The target is a DUF2147 domain-containing protein from Rhodobacterales.

Target sequence: MKRIVLSAIAVLGMAGMASADPIEGTWQTQPDDGRVGHIQIAPCGGGYCGTLVRSFDTSGAVVQTGNEGSQIVRQMSPTGGGNYTGKVFRPSNGKVYNGKAAVSGNSMKLSGCVAGGLLCSSQTWQRVN

The starting binder is a 63-residue minibinder: QRKSKAGFIVDVPQDATIEEIEAAMAENQRLRRENAGDPGFEEFYQIGWSMLEELLARKRAEQ

Here is the predicted structure of the unmutated complex.
Amino acid sequence: MKRIVLSAIAVLGMAGMASADPIEGTWQTQPDDGRVGHIQIAPCGGGYCGTLVRSFDTSGAVVQTGNEGSQIVRQMSPTGGGNYTGKVFRPSNGKVYNGKAAVSGNSMKLSGCVAGGLLCSSQTWQRVN
Amino acid sequence: QRKSKAGFIVDVPQDATIEEIEAAMAENQRLRRENAGDPGFEEFYQIGWSMLEELLARKRAEQ
């Protein structure tokens, strides 16, 4: 048998490559206690999860905080319009909070909420990649 | 919304009911006590309390 239509296979492959979700990628956190982190966000179980992969001090030097490998962003699911809901983990106290994310281009507003969603704290994260 | 000295933003929904605000104020006090001694949480709960107080006063004046 001659080769099956390889040009059709290549076309199908291109369709798959164009579908990355806007939340995916590596994000730099807002400074906290003289440190920033890189959070790598990728698909996980029907949503998106983010892992702290590297931390930096105020001079830009790589540091070991003991929290590298922690899943900071958990199960963020799209709600439309660049918005997501899920959970966020704070390594300093080991607690999980209701979370929201709003992605607009190279910026993300990441929020953690308490008191039934009435009291929220948010930061702006910047896309690295 | 209100910006902390540490640079995070504190937010409260302006359409909350008086009952929801009062419950959030009680929960704010509980969480502040639970997290006593953490300077980052102290500022968050102080700002949150102030914002909830202002919103409660406004909602009561609208009745």

The site on the target includes strand residues R90, K95, Y97, K109, V114 and L118 to S122, along with loop residues Q30, D32, D33, N93 and A115. The binder's second strand pairs with it through backbone hydrogen bonds, from I9 to target S122 and from D11 to target C120. Two binder helices lie alongside, the first carrying E27 and L31 and the second F41 and F44. All changes below are in the binder. The structures and binding effects may be plausible, but they are computed and have not been measured.

The first mutant, N35D, is predicted to be advantageous. In the first helix, N35 only grazes target N93 and K95, whereas aspartate forms a salt bridge with K95. The two side chains are nearly the same shape, so the added charge is the likely source of the gain. This mutant becomes the baseline.

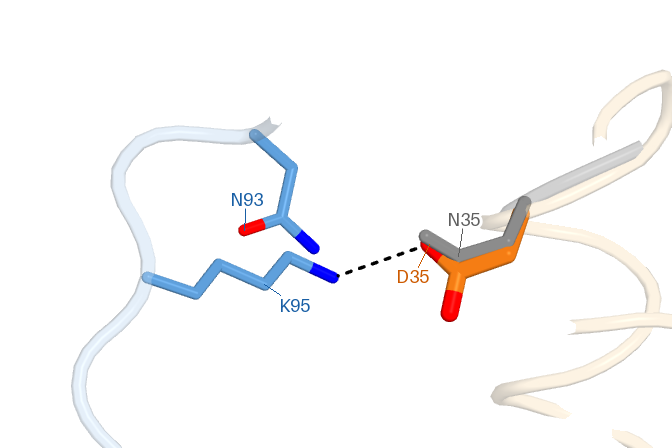
N35D beside target N93 and K95, with the old side chain in gray, the new one in orange and target residues in blue. Each close-up shows one of several predicted models, with close polar atoms joined by dashes; some don't hold up in repeat predictions, and the text doesn't count them.

F41L outperforms the baseline in silico by a wide margin. The phenylalanine, in the second helix, rests against target R90 and N93, and leucine keeps only the R90 contact. Fewer contacts do not explain a gain, but a smaller aliphatic side chain may fit against the arginine more easily than a rigid ring. L41 joins D35 in the baseline.

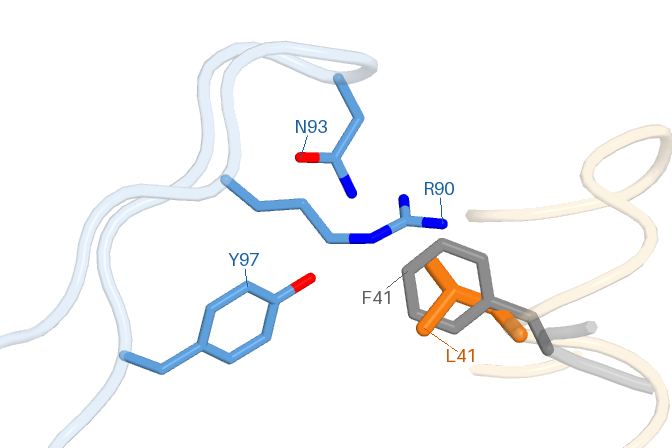
F41L with target R90, N93 and Y97.

E20Q with N28D is predicted to be tolerated, with no clear gain. Both lie in the first helix. Position 20 loosens its contact with target L118, position 28 still just brushes target L119, and binder F8 picks up contacts with target Q30, D32 and Q123. These shifts may be minor or may cancel, and neither change is kept.

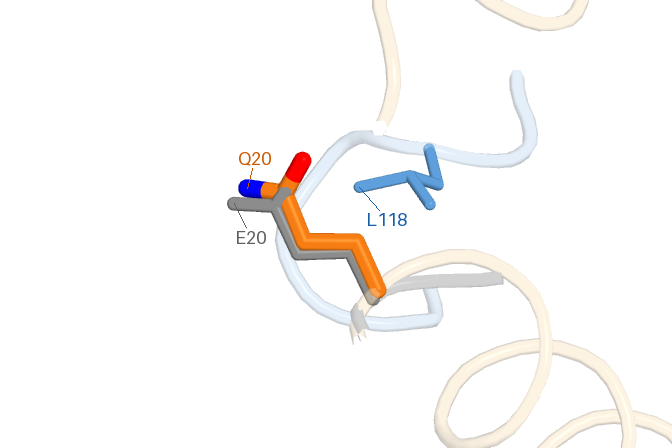
E20Q near target L118.

E27Y with N28A is predicted to bind far worse. Tyrosine lies against target A115 as the glutamate does, while alanine gives up the faint contact with target L119. So small a difference in contacts hardly explains the drop, and the pair does not reveal which change is responsible.

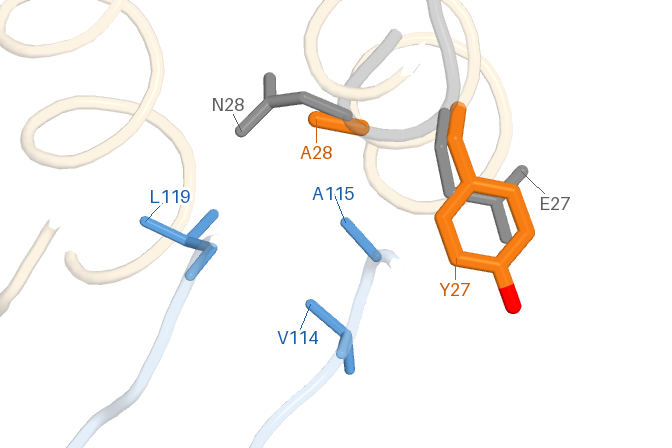
E27Y and N28A with target V114, A115 and L119.

E34R is predicted to be damaging. In the baseline, E34 of the first helix shares target K95 with D35. Arginine still touches the lysine but brings a like charge close to it, and both salt bridges disappear. This face of the helix appears to need negative charge, so E34 stays.

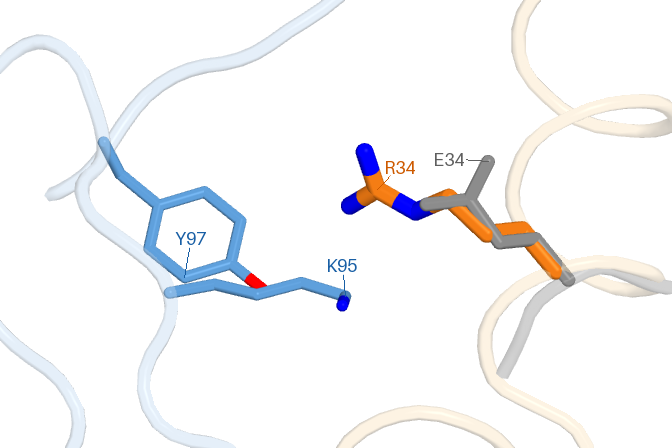
E34R beside target K95 and Y97.

V12I makes no appreciable difference to predicted binding. The extra methylene brings this strand residue from the fringe of target L118 and L119 into contact with both, while binder E20 loses touch with L118. One contact may simply replace another, and the baseline keeps valine.

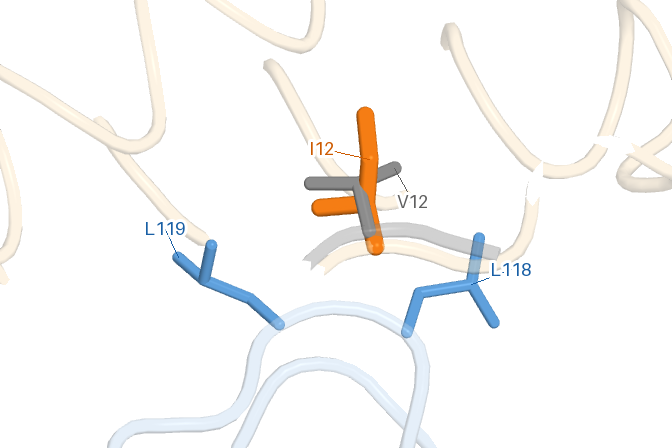
V12I against target L118 and L119.

F8L with F44R underperforms severely in silico. In the baseline, strand residue F8 only skims target Q30, S121 and S122, but F44 sits on V114, L119, C120 and S121. The mutant cannot be placed reliably on the target, so its contacts are unknown. Putting a charge on that largely nonpolar patch is the likelier cause, though F8L is not tested alone.

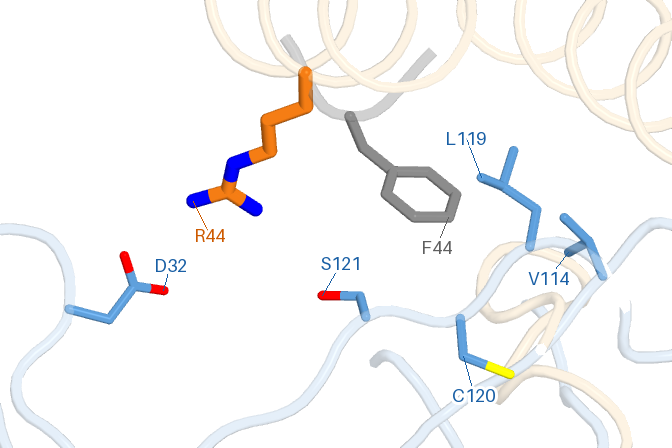
F44R, laid onto the baseline's pose, with target D32, V114, L119, C120 and S121.

D11W is predicted to bind worse. Tryptophan preserves the backbone pairing with target C120, leans on that residue and hydrogen-bonds to target S122. However, the aspartate's salt bridge with target K109 is gone, as is the contact between binder E20 and target L118. The new contacts apparently do not make up for the lost charge pair.

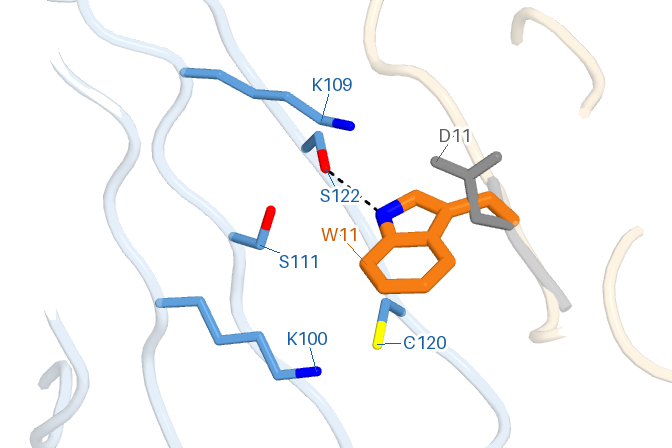
D11W among target K100, K109, S111, C120 and S122.

G48A is predicted to be tolerated, leaving binding about level. The added methyl group in the second helix reaches target L119, which glycine scarcely meets, and binder L52 also comes into contact with it. As with V12I, more packing around these leucines brings no evident benefit, and the change is not carried forward.

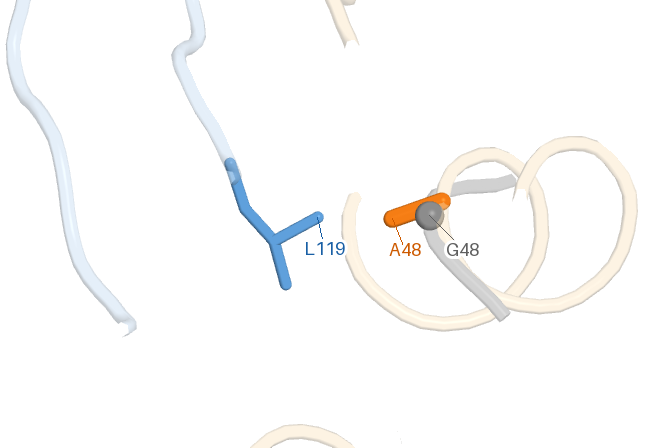
G48A next to target L119.

E27L underperforms the baseline in silico. Leucine and glutamate both lie against target A115, so the contacts offer no explanation. The position may be partly exposed to solvent, where a polar tip would suit it better. That would also fit the result for the mutant containing E27Y.

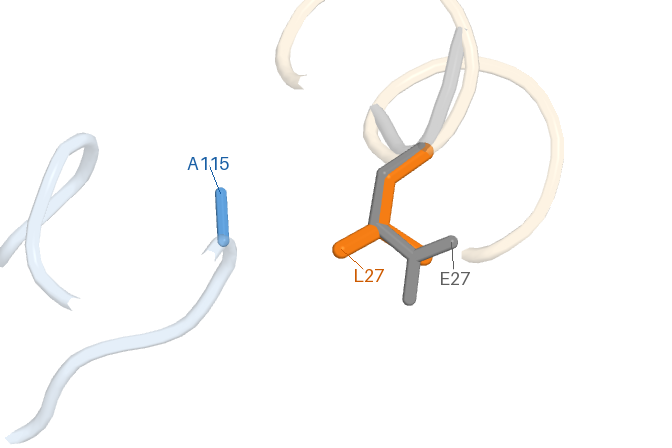
E27L beside target A115.

D35L with L41F is predicted to be strongly damaging. Leucine at 35 touches target K95 but cannot form the salt bridge, and the restored phenylalanine spreads over target R90, N93 and Y97. The mutant removes both earlier gains, so both changes probably contribute, although their shares cannot be separated here.

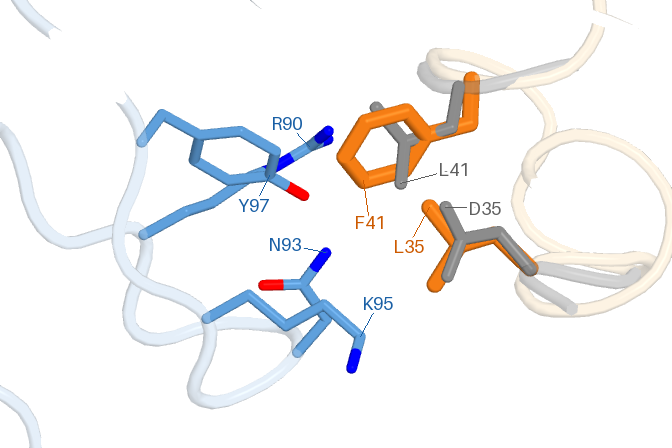
D35L and L41F with target R90, N93, K95 and Y97.

L41H is predicted to bind worse. Histidine stays against target R90 and adds hydrogen bonds to R90 and Y97, yet these bring no net benefit. Both rings tried here make more contacts than leucine and fare worse, which suggests that an aliphatic shape matters more than extra interactions.

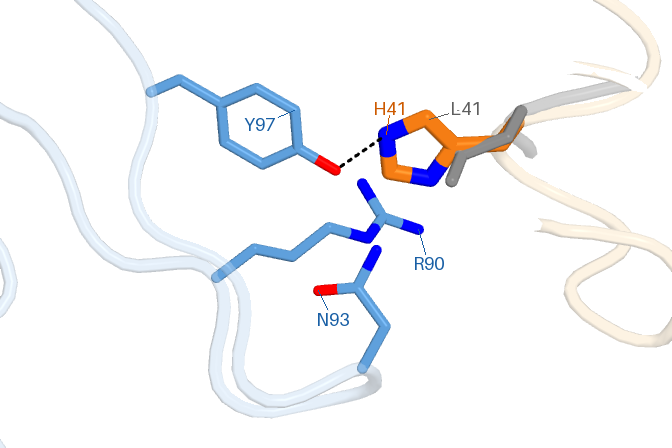
L41H with target R90, N93 and Y97.

E34W underperforms in silico. Tryptophan lies along target K95 and makes a backbone hydrogen bond with it, in place of the glutamate's salt bridge. Binder D35 gains a hydrogen bond to target Y97, and binder E20 slips off target L118. Since a neutral replacement also loses ground, the acid itself seems valuable, beyond merely avoiding repulsion.

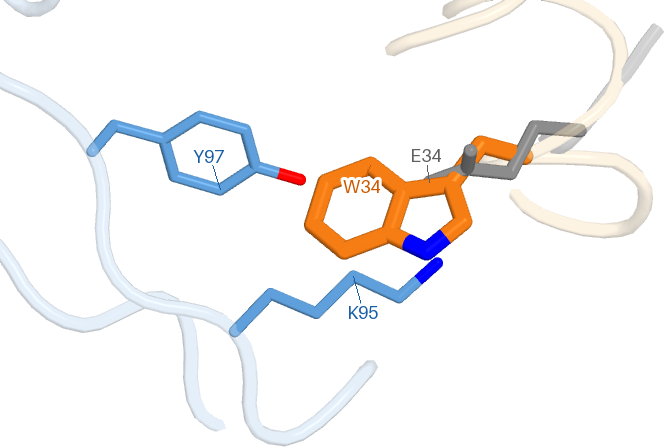
E34W beside target K95 and Y97.

D35H is predicted to be damaging. Histidine remains in contact with target K95, but the salt bridge is lost. Asparagine, leucine and histidine all lack the negative charge at this position, and the designs carrying them in these comparisons all trail those with aspartate, pointing to the charge pair as the reason.

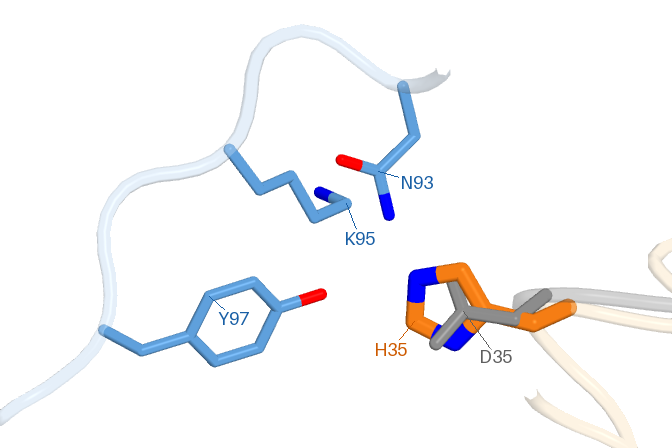
D35H near target N93, K95 and Y97.

P13R with G40K is predicted to bind better. In the loop after the binder's second strand, arginine keeps proline's contact with target L118 and adds a backbone-to-backbone hydrogen bond with it, plausibly because it has the amide hydrogen that proline lacks. In the second helix, lysine forms salt bridges with target D32 and D33, where glycine makes no lasting contact. Binder E20 again leaves L118. Either change could account for the gain, and both enter the baseline.

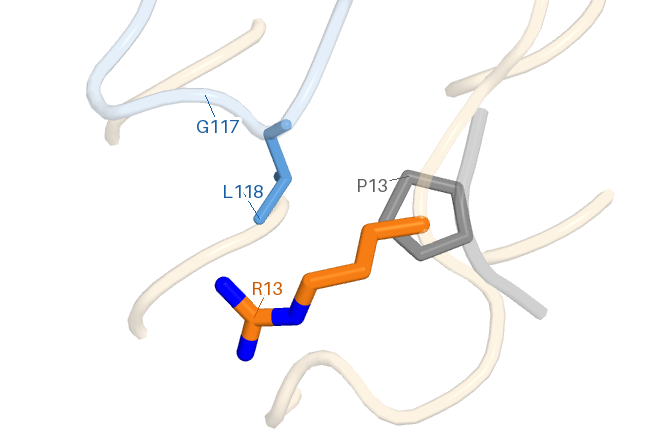
P13R beside target G117 and L118.

E27R is predicted to be tolerated, about matching the new baseline. Arginine rests on target A115 just as glutamate does. The charge is reversed at no evident cost, so its sign seems unimportant here, unlike at position 34. The baseline keeps E27.

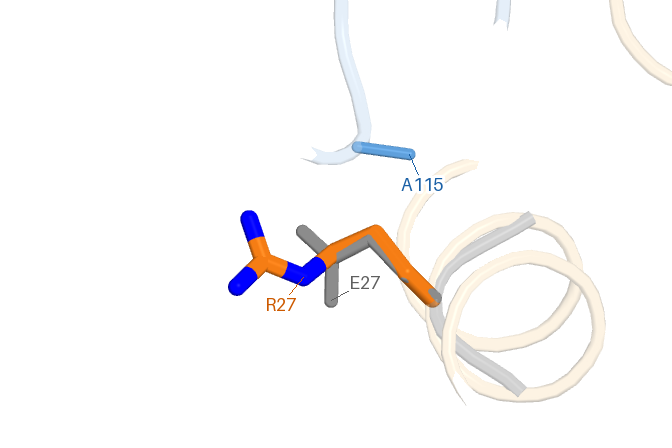
E27R beside target A115.

E27Q also leaves predicted binding essentially unchanged and is not kept. Glutamine holds the contact with target A115 and adds a hydrogen bond to its backbone, without clear benefit. Glutamate, arginine and glutamine all combine a flexible stem with a polar tip, which may be what sets them apart from leucine.

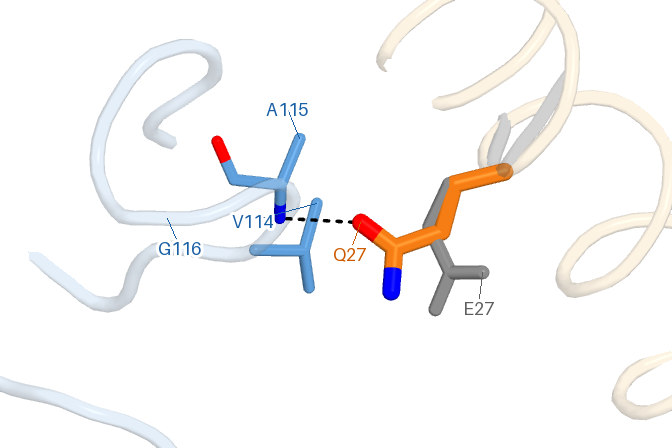
E27Q with target V114, A115 and G116.

The best design overall carries P13R, N35D, G40K and F41L. It is predicted to bind far better than the starting binder, and its interface is modelled with confidence.

Final sequence: QRKSKAGFIVDVRQDATIEEIEAAMAENQRLRREDAGDPKLEEFYQIGWSMLEELLARKRAEQ

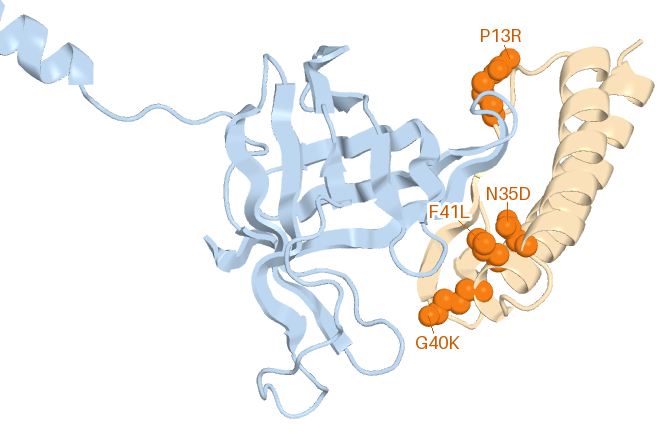
The final complex, with the target in pale blue, the binder in pale orange and the side chains that differ from the start as orange spheres.

The predictions favor a binder that pairs its backbone with the target's strand, from I9 to S122, D11 to C120 and R13 to L118, while binder G7 hydrogen-bonds to target Q30. Next to this, binder F44 covers target V114 and L119 to S121, and is best kept large and nonpolar, though the evidence comes from a double change. Binder L31 on V114, and A16 and A24 on L118, complete the nonpolar contacts but are untested. At binder position 41, leucine is preferred against target R90.

Around this core, the predictions favor complementary charges: binder acids at 11 for target K109 and at 34 and 35 for target K95, with the untested D38 facing target R90. Lysine at 40, facing target D32 and D33, is favored together with arginine at 13. Position 27 accepts a long polar side chain of either charge or none. The things to avoid are positive charge beside target K95, trading the tested acids for bulky neutral groups, rings at 41, a hydrophobic residue at 27 and probably a charge at 44. Extra packing from positions 12 and 48 offers no predicted advantage.